# Substitutions in an antibody Fv against bacterioferritin

The target was bacterioferritin from Burkholderiales: MAADARVLGWLTRALQHEFSAVQQYLAQSVLARLSGQPQLAEELHGEALHELEHAQRLMQRLIELGVAPSAGALAPARLGRGVGDFATLNRQLEQTAVVLYQDAADHARRVRDTASEALLRELAHDEAQHYRAWSQHPGPDGS

The starting Fv, numbered sequentially along each chain: VH: EVQLQQSGPELVKPGASVKVSCKASGYTSTDRTVYWVKQNHGESLEWIAYIFTLDDITFYNQKFQGKATVTLDKSSSTAFMHLNSLTSEDSAVYYCARKAKRFFFWGQGTLVTVSA VL: QAVVTQESALTTSPGETVTLTCRSSTGAASALGQVNWVQEKPDHLFSGLIGVFNYRYPGVPARFSGSLTGDKAVLTITGAQTEDEAIYFCALRSDPELVFGGGTKLTVL

Modelled complex:
Amino acid sequence: MAADARVLGWLTRALQHEFSAVQQYLAQSVLARLSGQPQLAEELHGEALHELEHAQRLMQRLIELGVAPSAGALAPARLGRGVGDFATLNRQLEQTAVVLYQDAADHARRVRDTASEALLRELAHDEAQHYRAWSQHPGPDGS
Amino acid sequence: EVQLQQSGPELVKPGASVKVSCKASGYTSTDRTVYWVKQNHGESLEWIAYIFTLDDITFYNQKFQGKATVTLDKSSSTAFMHLNSLTSEDSAVYYCARKAKRFFFWGQGTLVTVSA
Amino acid sequence: QAVVTQESALTTSPGETVTLTCRSSTGAASALGQVNWVQEKPDHLFSGLIGVFNYRYPGVPARFSGSLTGDKAVLTITGAQTEDEAIYFCALRSDPELVFGGGTKLTVL
Repeated sequence: MAADARVLGWLTRALQHEFSAVQQYLAQSVLARLSGQPQLAEELHGEALHELEHAQRLMQRLIELGVAPSAGALAPARLGRGVGDFATLNRQLEQTAVVLYQDAADHARRVRDTASEALLRELAHDEAQHYRAWSQHPGPDGS
Repeated sequence: EVQLQQSGPELVKPGASVKVSCKASGYTSTDRTVYWVKQNHGESLEWIAYIFTLDDITFYNQKFQGKATVTLDKSSSTAFMHLNSLTSEDSAVYYCARKAKRFFFWGQGTLVTVSA
Repeated sequence: QAVVTQESALTTSPGETVTLTCRSSTGAASALGQVNWVQEKPDHLFSGLIGVFNYRYPGVPARFSGSLTGDKAVLTITGAQTEDEAIYFCALRSDPELVFGGGTKLTVL
């Protein structure tokens, strides 16, 4: 069974986004610690590990489809003006993931790639939960 | 903390149908995937289906295709599983579970007994 | 189709360290860091213990830990207690399937 080239492209874009998210959350975790906010730093570190789990699942799927995973170029980590900007920046990050992964899942569905669709739907669902969590954080100065 | 409350035990005759409910309570989120699991003879576990609350898309274990139908009522934070054409082999404890990030939260189980 | 294998039964004593293992037939041991461990106590009481990346569920005692050793996921109970007598399942996601192991009955004497 040959893998659908468009689904491979979508999984690769998803993987790129996940590693960009890992990079952003880790960088924010470091900044939070340097800014005297160790509890926020631990929260951001945990988010980075969660996104790394997503990346691992995407790599597994790509390998199952006969492709060596590659994230390519990562988006630069966004730190904003400091800790007070993190919630806004991270909502944007998560919203992008939800849209991307749902679009990817729709393509997987059309070519009857059920395994890829199920994976991408679950990732989108997890990222929508992340988006809501960041929407509940206080705005600037309320971190 | 999410808590899952399932409907009570069912005693039914062969050929009947049953509908099991699973209500999330506490600080609930409608964005959590709902899983349904069968425990056979109080021992082995077997997944039945899962439903994504974001878009209501469902995936079924092929063994339960045509046997089980899962649905969601988002307004009440309640998931449902309908089992049709029951036989004695469907007698089991049925669980719902909801995934939140890295954690699964389980309902208390619903005993379904199919008896002539 | 993936098959997940666990020991059927283990016996330990209070205060001892016991390890339970979980292995996938597909050799996807690289994904075993994403194994979930659940405990079934009497009366069908299921509780999550260890989530993916070996995160301990809130409220789970520190004596429970998860790890990856070779091709196995491992649940370790350091200093077992009589209340730990239960059946322990591991679950592995092999999309679209969710595959459970057969469960390990732990007896604490």

Nothing here was measured experimentally; the structures and binding effects are all computational predictions.

## Trial 1: Heavy-chain threonine 33 to tyrosine

Modelled with the target, this variant was seemingly a much weaker binder than the starting design, which was kept. Heavy-chain Thr33 had only grazed target His125. The variant could not be placed reliably, so its contacts were unknown, but the site may have lacked room for a ring.

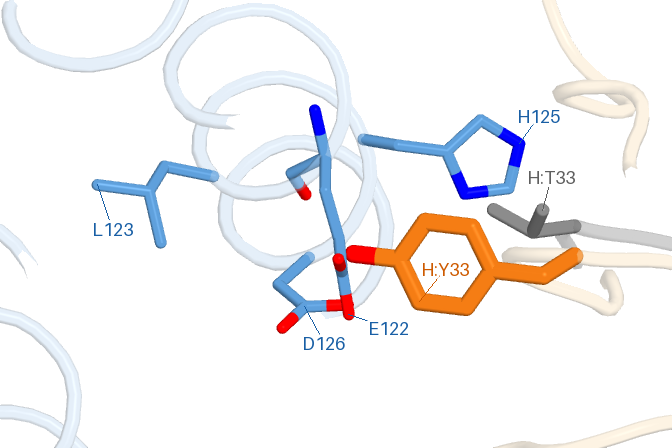
Heavy-chain threonine 33 to tyrosine, overlaid on the earlier pose, with the old side chain gray, the new one orange, and target Glu122, Leu123, His125 and Asp126 blue. In every panel, a dashed line is a polar contact in that particular model; the text follows the consensus of the predictions, so the two can differ.

## Trial 2: Heavy-chain threonine 53 to isoleucine, light-chain serine 30 to aspartate

Predicted binding was severely impaired, and the pair was dropped. Heavy-chain Thr53 had hydrogen-bonded to target His125 through both backbone and side chain, while the light-chain Ser30 backbone had bonded to target Gln56. The substitutions added bulk and charge, but with no dependable model of the complex, neither could be singled out.

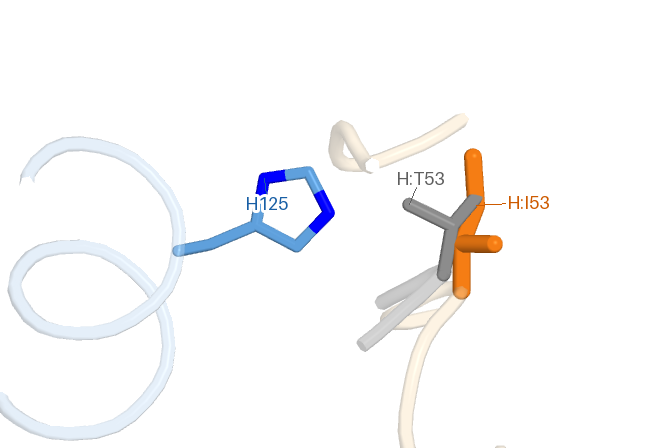
Heavy-chain threonine 53 to isoleucine, overlaid on the earlier pose beside target His125.

## Trial 3: Heavy-chain threonine 33 to aspartate, light-chain phenylalanine 53 to leucine

The modelled complex suggested looser binding, so the starting design stayed. Heavy-chain Asp33 turned a glancing contact with target His125 into a hydrogen bond, but put negative charge near target Glu122. Light-chain Leu53 kept the contact with target Leu52 and traded Glu53 for Gln56. Repulsion was a plausible cause, though the leucine could also have contributed.

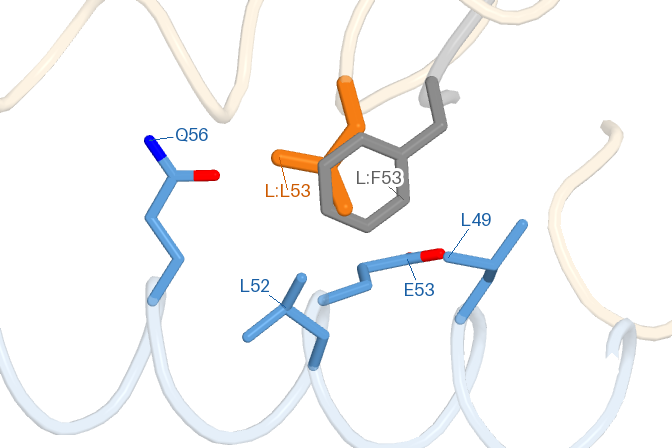
Light-chain phenylalanine 53 to leucine, with target Leu49, Leu52, Glu53 and Gln56.

## Trial 4: Light-chain aspartate 95 to tyrosine

This substitution seemed to enhance predicted affinity greatly, giving a new best design so far. Light-chain Asp95 had formed a salt bridge with target Arg57 and touched Leu119, but sat close to the similarly charged Glu122. Tyrosine hydrogen-bonded to both target Arg57 and Glu122, and lay against Ala115, Ala118, Leu119 and Glu122.

A neutral ring with a hydroxyl probably suited this patch because it could cover nonpolar surface while accommodating both charges. That apparently outweighed losing the salt bridge and the contact between light-chain Pro96 and target Thr114.

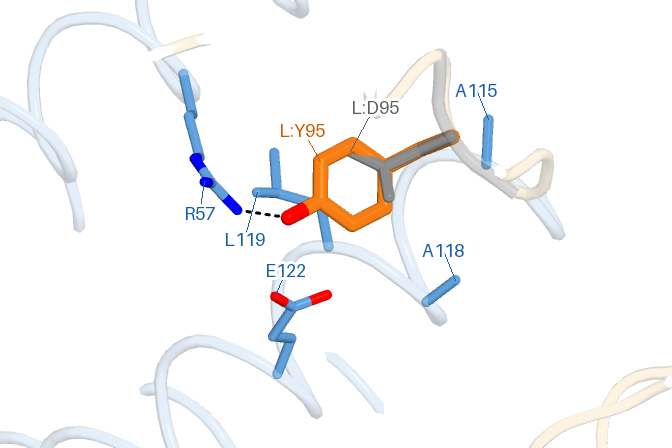
Light-chain aspartate 95 to tyrosine, with target Arg57, Ala115, Ala118, Leu119 and Glu122.

## Trial 5: Heavy-chain arginine 32 to lysine

The computed call was no real difference from the best design so far, and arginine stayed. Heavy-chain Arg32 had rested against target Gln129 and hydrogen-bonded to it, whereas lysine only brushed Gln129 and His125. Elsewhere, light-chain Pro96 regained target Thr114 and heavy-chain Phe52 lost target Ala118. The arginine's hydrogen bond appeared dispensable.

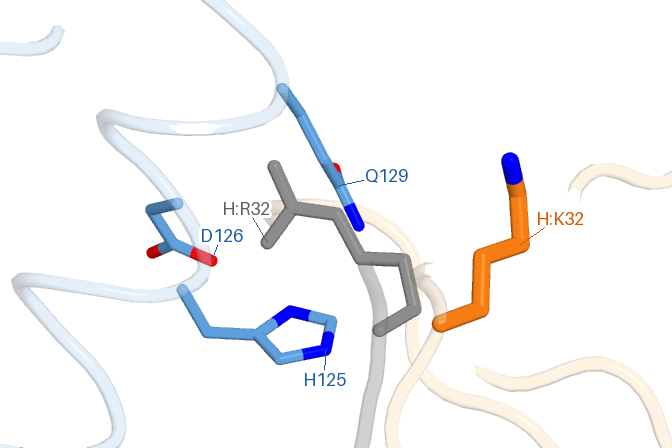
Heavy-chain arginine 32 to lysine, with target His125, Asp126 and Gln129.

## Trial 6: Heavy-chain phenylalanine 52 to methionine

In the modelled complex, this variant looked like a far weaker binder, and it was discarded. Heavy-chain Phe52 had spanned target Ala118, Arg121, Glu122 and His125; methionine reached only Arg121 and Glu122. New contacts from heavy-chain Leu54 to target Ala124 and light-chain Pro96 to target Thr114 did not compensate. A flat, rigid ring probably covered this helix face in a way that a flexible side chain could not.

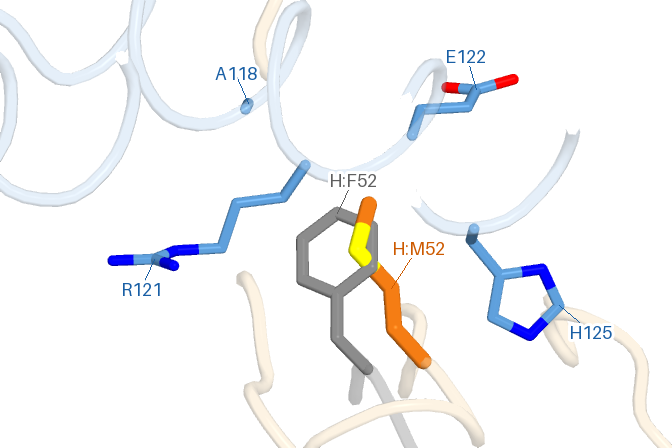
Heavy-chain phenylalanine 52 to methionine, with target Ala118, Arg121, Glu122 and His125.

## Trial 7: Light-chain tyrosine 95 to asparagine

Binding-wise, this variant was predicted to be impaired, so tyrosine stayed. Asparagine touched only target Ala118, giving up the hydrogen bonds to Arg57 and Glu122 and the rest of the ring's packing. Heavy-chain Asp31 gained a bond to the target Gln129 backbone, without making up the loss. Being neutral and polar was apparently not enough here: the tyrosine's reach and surface seemed to matter too.

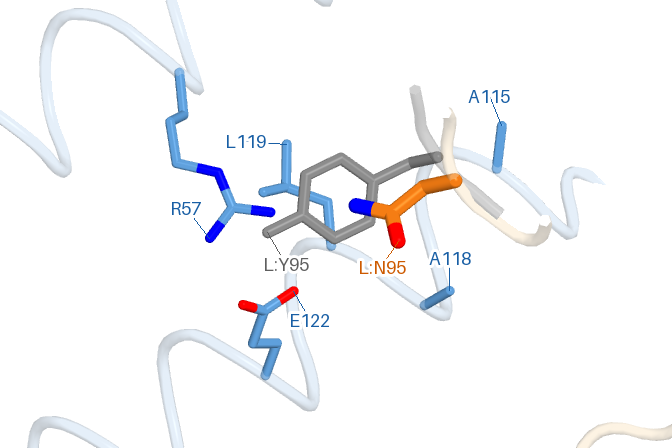
Light-chain tyrosine 95 to asparagine, with target Arg57, Ala115, Ala118, Leu119 and Glu122.

## Trial 8: Heavy-chain isoleucine 57 to valine, light-chain phenylalanine 53 to methionine

The model suggested that this pair tightened binding, and both joined light-chain Tyr95 in the best design so far. Heavy-chain Val57 kept the contact with target Arg121 but lost Arg109. Light-chain Met53 stayed against target Glu53 but lost Gln56. These reduced contacts did not explain the gain, and neither substitution could be credited alone.

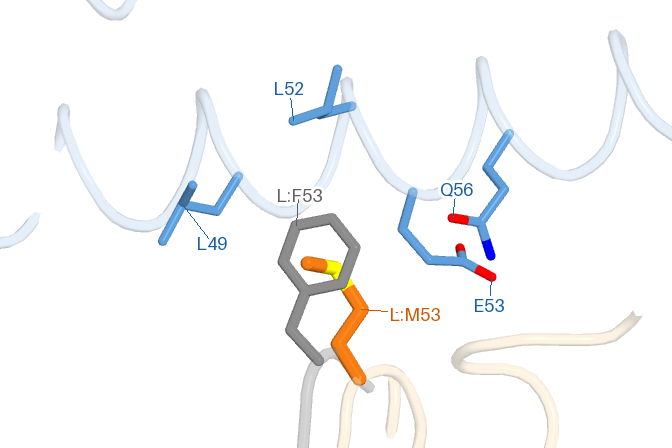
Light-chain phenylalanine 53 to methionine, with target Leu49, Leu52, Glu53 and Gln56.

## Trial 9: Heavy-chain aspartate 31 to glycine, light-chain glycine 33 to asparagine

Together these seemed to leave predicted affinity intact, and they were not adopted. Heavy-chain Gly31 lost the aspartate's salt bridge to target Arg132 and its packing against Ala128 and Gln129, keeping a backbone bond to Gln129. Light-chain Gly33 had skimmed target Glu53, whereas asparagine hydrogen-bonded to Gln56. The heavy-chain Thr30 backbone also picked up target Arg132, so gains may have offset losses.

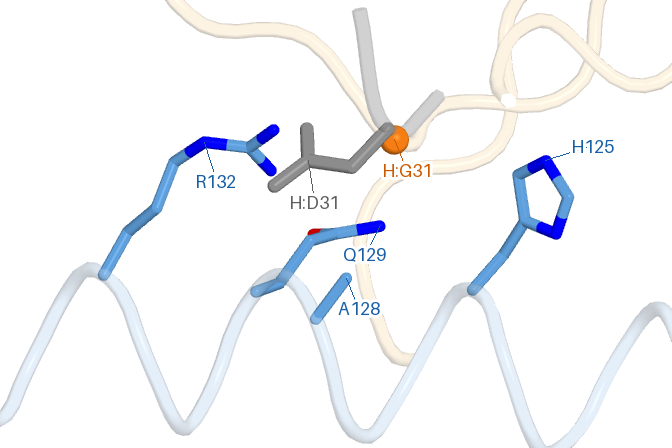
Heavy-chain aspartate 31 to glycine, with target His125, Ala128, Gln129 and Arg132.

## Trial 10: Heavy-chain valine 57 to glutamate, light-chain valine 52 to proline

The call on predicted binding was worse, and both valines stayed. Heavy-chain Glu57 still touched target Arg121 and added a salt bridge to Arg109, but approached the negative Glu117. Light-chain Pro52 met target Glu53 as valine had. Elsewhere, some heavy-chain contacts with target Ala118, Ala128 and Gln129 disappeared. Either charge repulsion or proline's constraint on the loop could have been responsible.

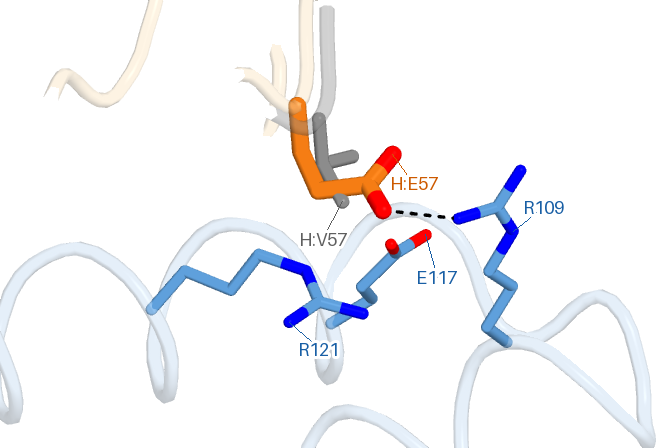
Heavy-chain valine 57 to glutamate, with target Arg109, Glu117 and Arg121.

## Trial 11: Heavy-chain threonine 53 to alanine

Modelled with the target, this variant was seemingly no different as a binder, and threonine was retained. Both residues hydrogen-bonded to target His125 through the backbone, which probably explained why trimming the side chain mattered so little.

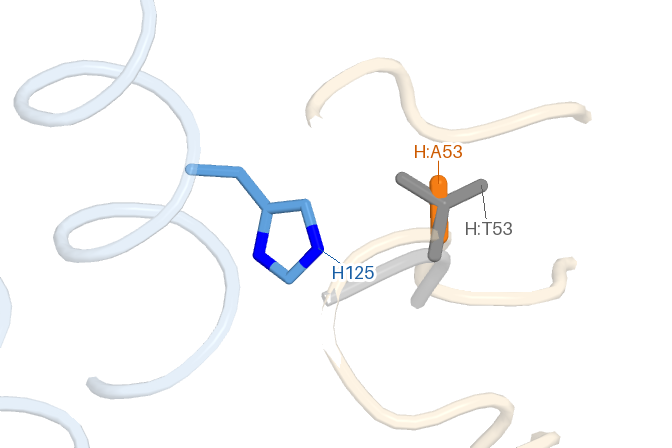
Heavy-chain threonine 53 to alanine, with target His125.

## Trial 12: Heavy-chain aspartate 31 to alanine

Predicted binding was essentially unchanged, and aspartate stayed. Alanine preserved the contact with target Ala128 and a backbone bond to Gln129, but lost the other Gln129 contacts and the salt bridge to Arg132. With no second substitution involved, this suggested more directly than trial 9 that the bridge added little, as is common when charges can interact with water instead.

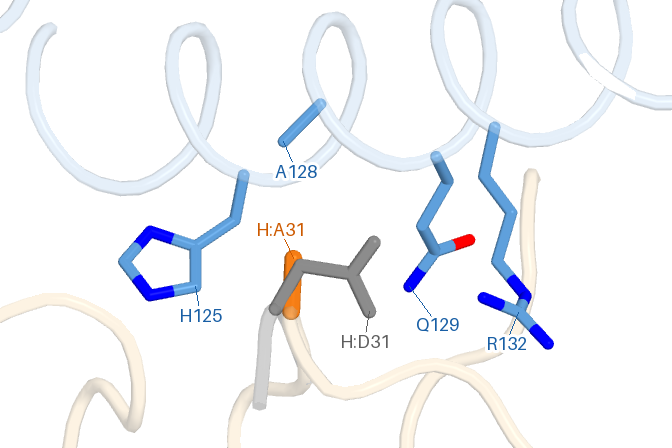
Heavy-chain aspartate 31 to alanine, with target His125, Ala128, Gln129 and Arg132.

## Trial 13: Light-chain glycine 33 to alanine

The modelled complex suggested no appreciable change in binding, so glycine remained. It had made only marginal contact with target Glu53, and alanine made similarly faint contact with target Gln60. The added methyl group apparently found little to grip or collide with.

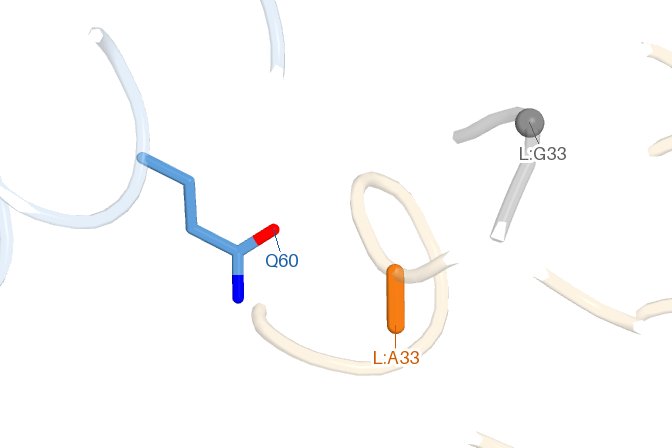
Light-chain glycine 33 to alanine beside target Gln60, with the earlier binder overlaid on the new pose.

## Trial 14: Light-chain methionine 53 to threonine, light-chain tyrosine 95 to aspartate

This pair seemed to diminish predicted affinity and was dropped. Light-chain Met53 had rested on target Glu53, whereas threonine made no lasting contact. Light-chain Asp95 restored the salt bridge to target Arg57 and still touched Ala115, Ala118 and Leu119, but no longer engaged Glu122. Gains elsewhere, including a salt bridge from heavy-chain Arg102 to target Glu53, were insufficient. The result fitted the earlier preference for tyrosine, although threonine may have shared the cost.

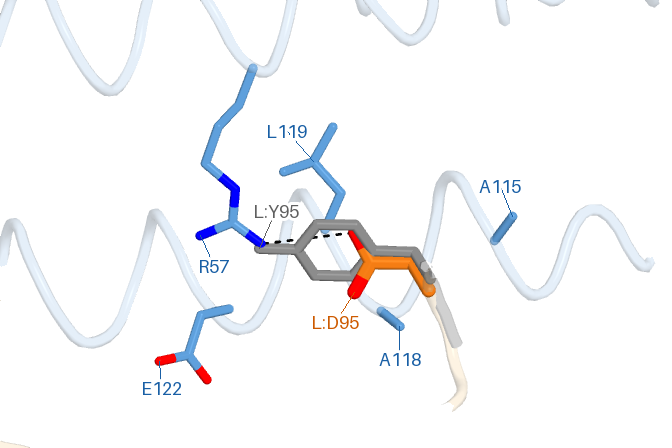
Light-chain tyrosine 95 to aspartate, with target Arg57, Ala115, Ala118, Leu119 and Glu122.

## Trial 15: Heavy-chain threonine 33 to serine

The computed call was about the same, and threonine was kept. Both side chains only grazed target His125. Taken with the tyrosine and aspartate trials, this suggested that a small, uncharged residue suited the position even though it contributed little contact.

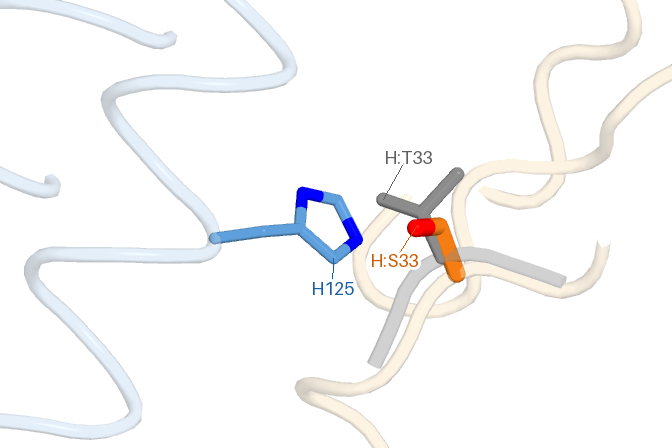
Heavy-chain threonine 33 to serine, with target His125.

## Trial 16: Heavy-chain leucine 54 to valine, heavy-chain valine 57 to arginine

As modelled, this variant appeared to be a much weaker binder and was discarded. Heavy-chain Val54 still touched target His125 but lost Ala128, and the backbone bonds from heavy-chain positions 53 and 54 to target His125 vanished. Heavy-chain Arg57 kept the contact with target Arg121 and gained a salt bridge to Glu117, but placed positive charge beside Arg109 and Arg121. Repulsion and the loosened hold on the histidine were both plausible causes that this trial could not separate.

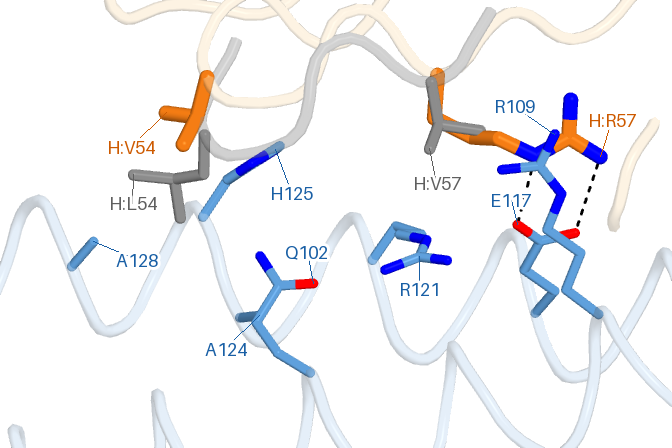
Heavy-chain valine 57 to arginine and leucine 54 to valine, with target residues including Arg109, Glu117, Arg121, His125 and Ala128.

## Trial 17: Heavy-chain leucine 54 to tyrosine, heavy-chain phenylalanine 59 to methionine

Binding was predicted to be impaired, and neither substitution was kept. Heavy-chain Tyr54 preserved leucine's contacts with target His125 and Ala128 and added Val98 and Gln102. Heavy-chain Met59 touched target Thr114, Glu117 and Ala118, just as phenylalanine had. The contacts did not account for the decline.

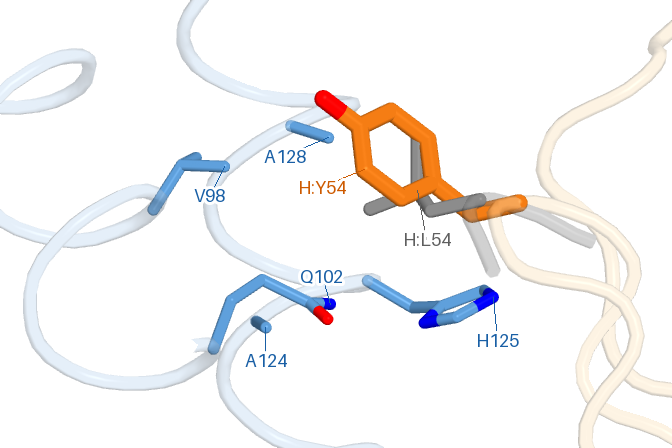
Heavy-chain leucine 54 to tyrosine, with target Val98, Gln102, Ala124, His125 and Ala128.

## The final design

The overall best came from trial 8 and was predicted to bind far better than the start. It carried light-chain aspartate 95 to tyrosine, heavy-chain isoleucine 57 to valine and light-chain phenylalanine 53 to methionine.

Its sequence: VH: EVQLQQSGPELVKPGASVKVSCKASGYTSTDRTVYWVKQNHGESLEWIAYIFTLDDVTFYNQKFQGKATVTLDKSSSTAFMHLNSLTSEDSAVYYCARKAKRFFFWGQGTLVTVSA VL: QAVVTQESALTTSPGETVTLTCRSSTGAASALGQVNWVQEKPDHLFSGLIGVMNYRYPGVPARFSGSLTGDKAVLTITGAQTEDEAIYFCALRSYPELVFGGGTKLTVL

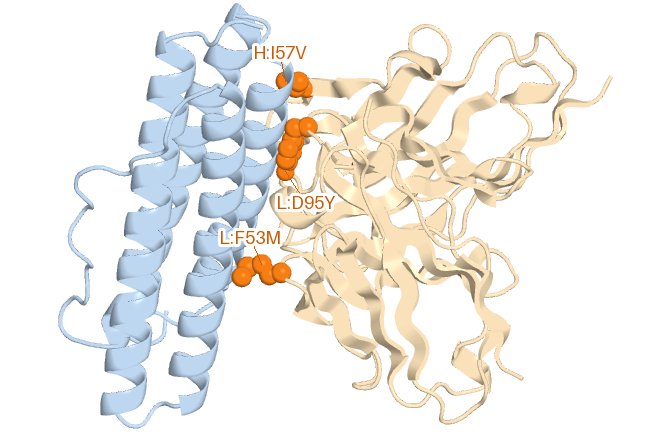
The whole final complex, with the target pale blue, the binder pale orange and the side chains that differ from the start as orange spheres.

## What this target wants from a binder

The predictions favored aromatic side chains against the target helix around Ala118 and Glu122. The clearest cases were light-chain Tyr95, which combined packing with hydrogen bonds to target Arg57 and Glu122, and heavy-chain Phe52, which reached along to target His125.

Around these, the favored design had backbone bonds from heavy-chain positions 53 and 54 to target His125. It also had nonpolar heavy-chain Leu54, Val57 and Phe59 and light-chain Val52 and Met53, though these were varied only in paired substitutions. Salt bridges from heavy-chain Asp55 to target Arg121, and from heavy-chain Lys99 and light-chain Arg93 to target Glu122, were present but untested.

Predicted binding tolerated alanine at heavy-chain 31 or 53 or light-chain 33, lysine at heavy-chain 32 and serine at heavy-chain 33. The predictions argued against a bulky ring at heavy-chain 33, methionine at heavy-chain 52 and short polar residues at light-chain 95. More tentatively, they disfavored acid at heavy-chain 33 and either charge at heavy-chain 57, where each new salt bridge came with a like-charged neighbour on the target.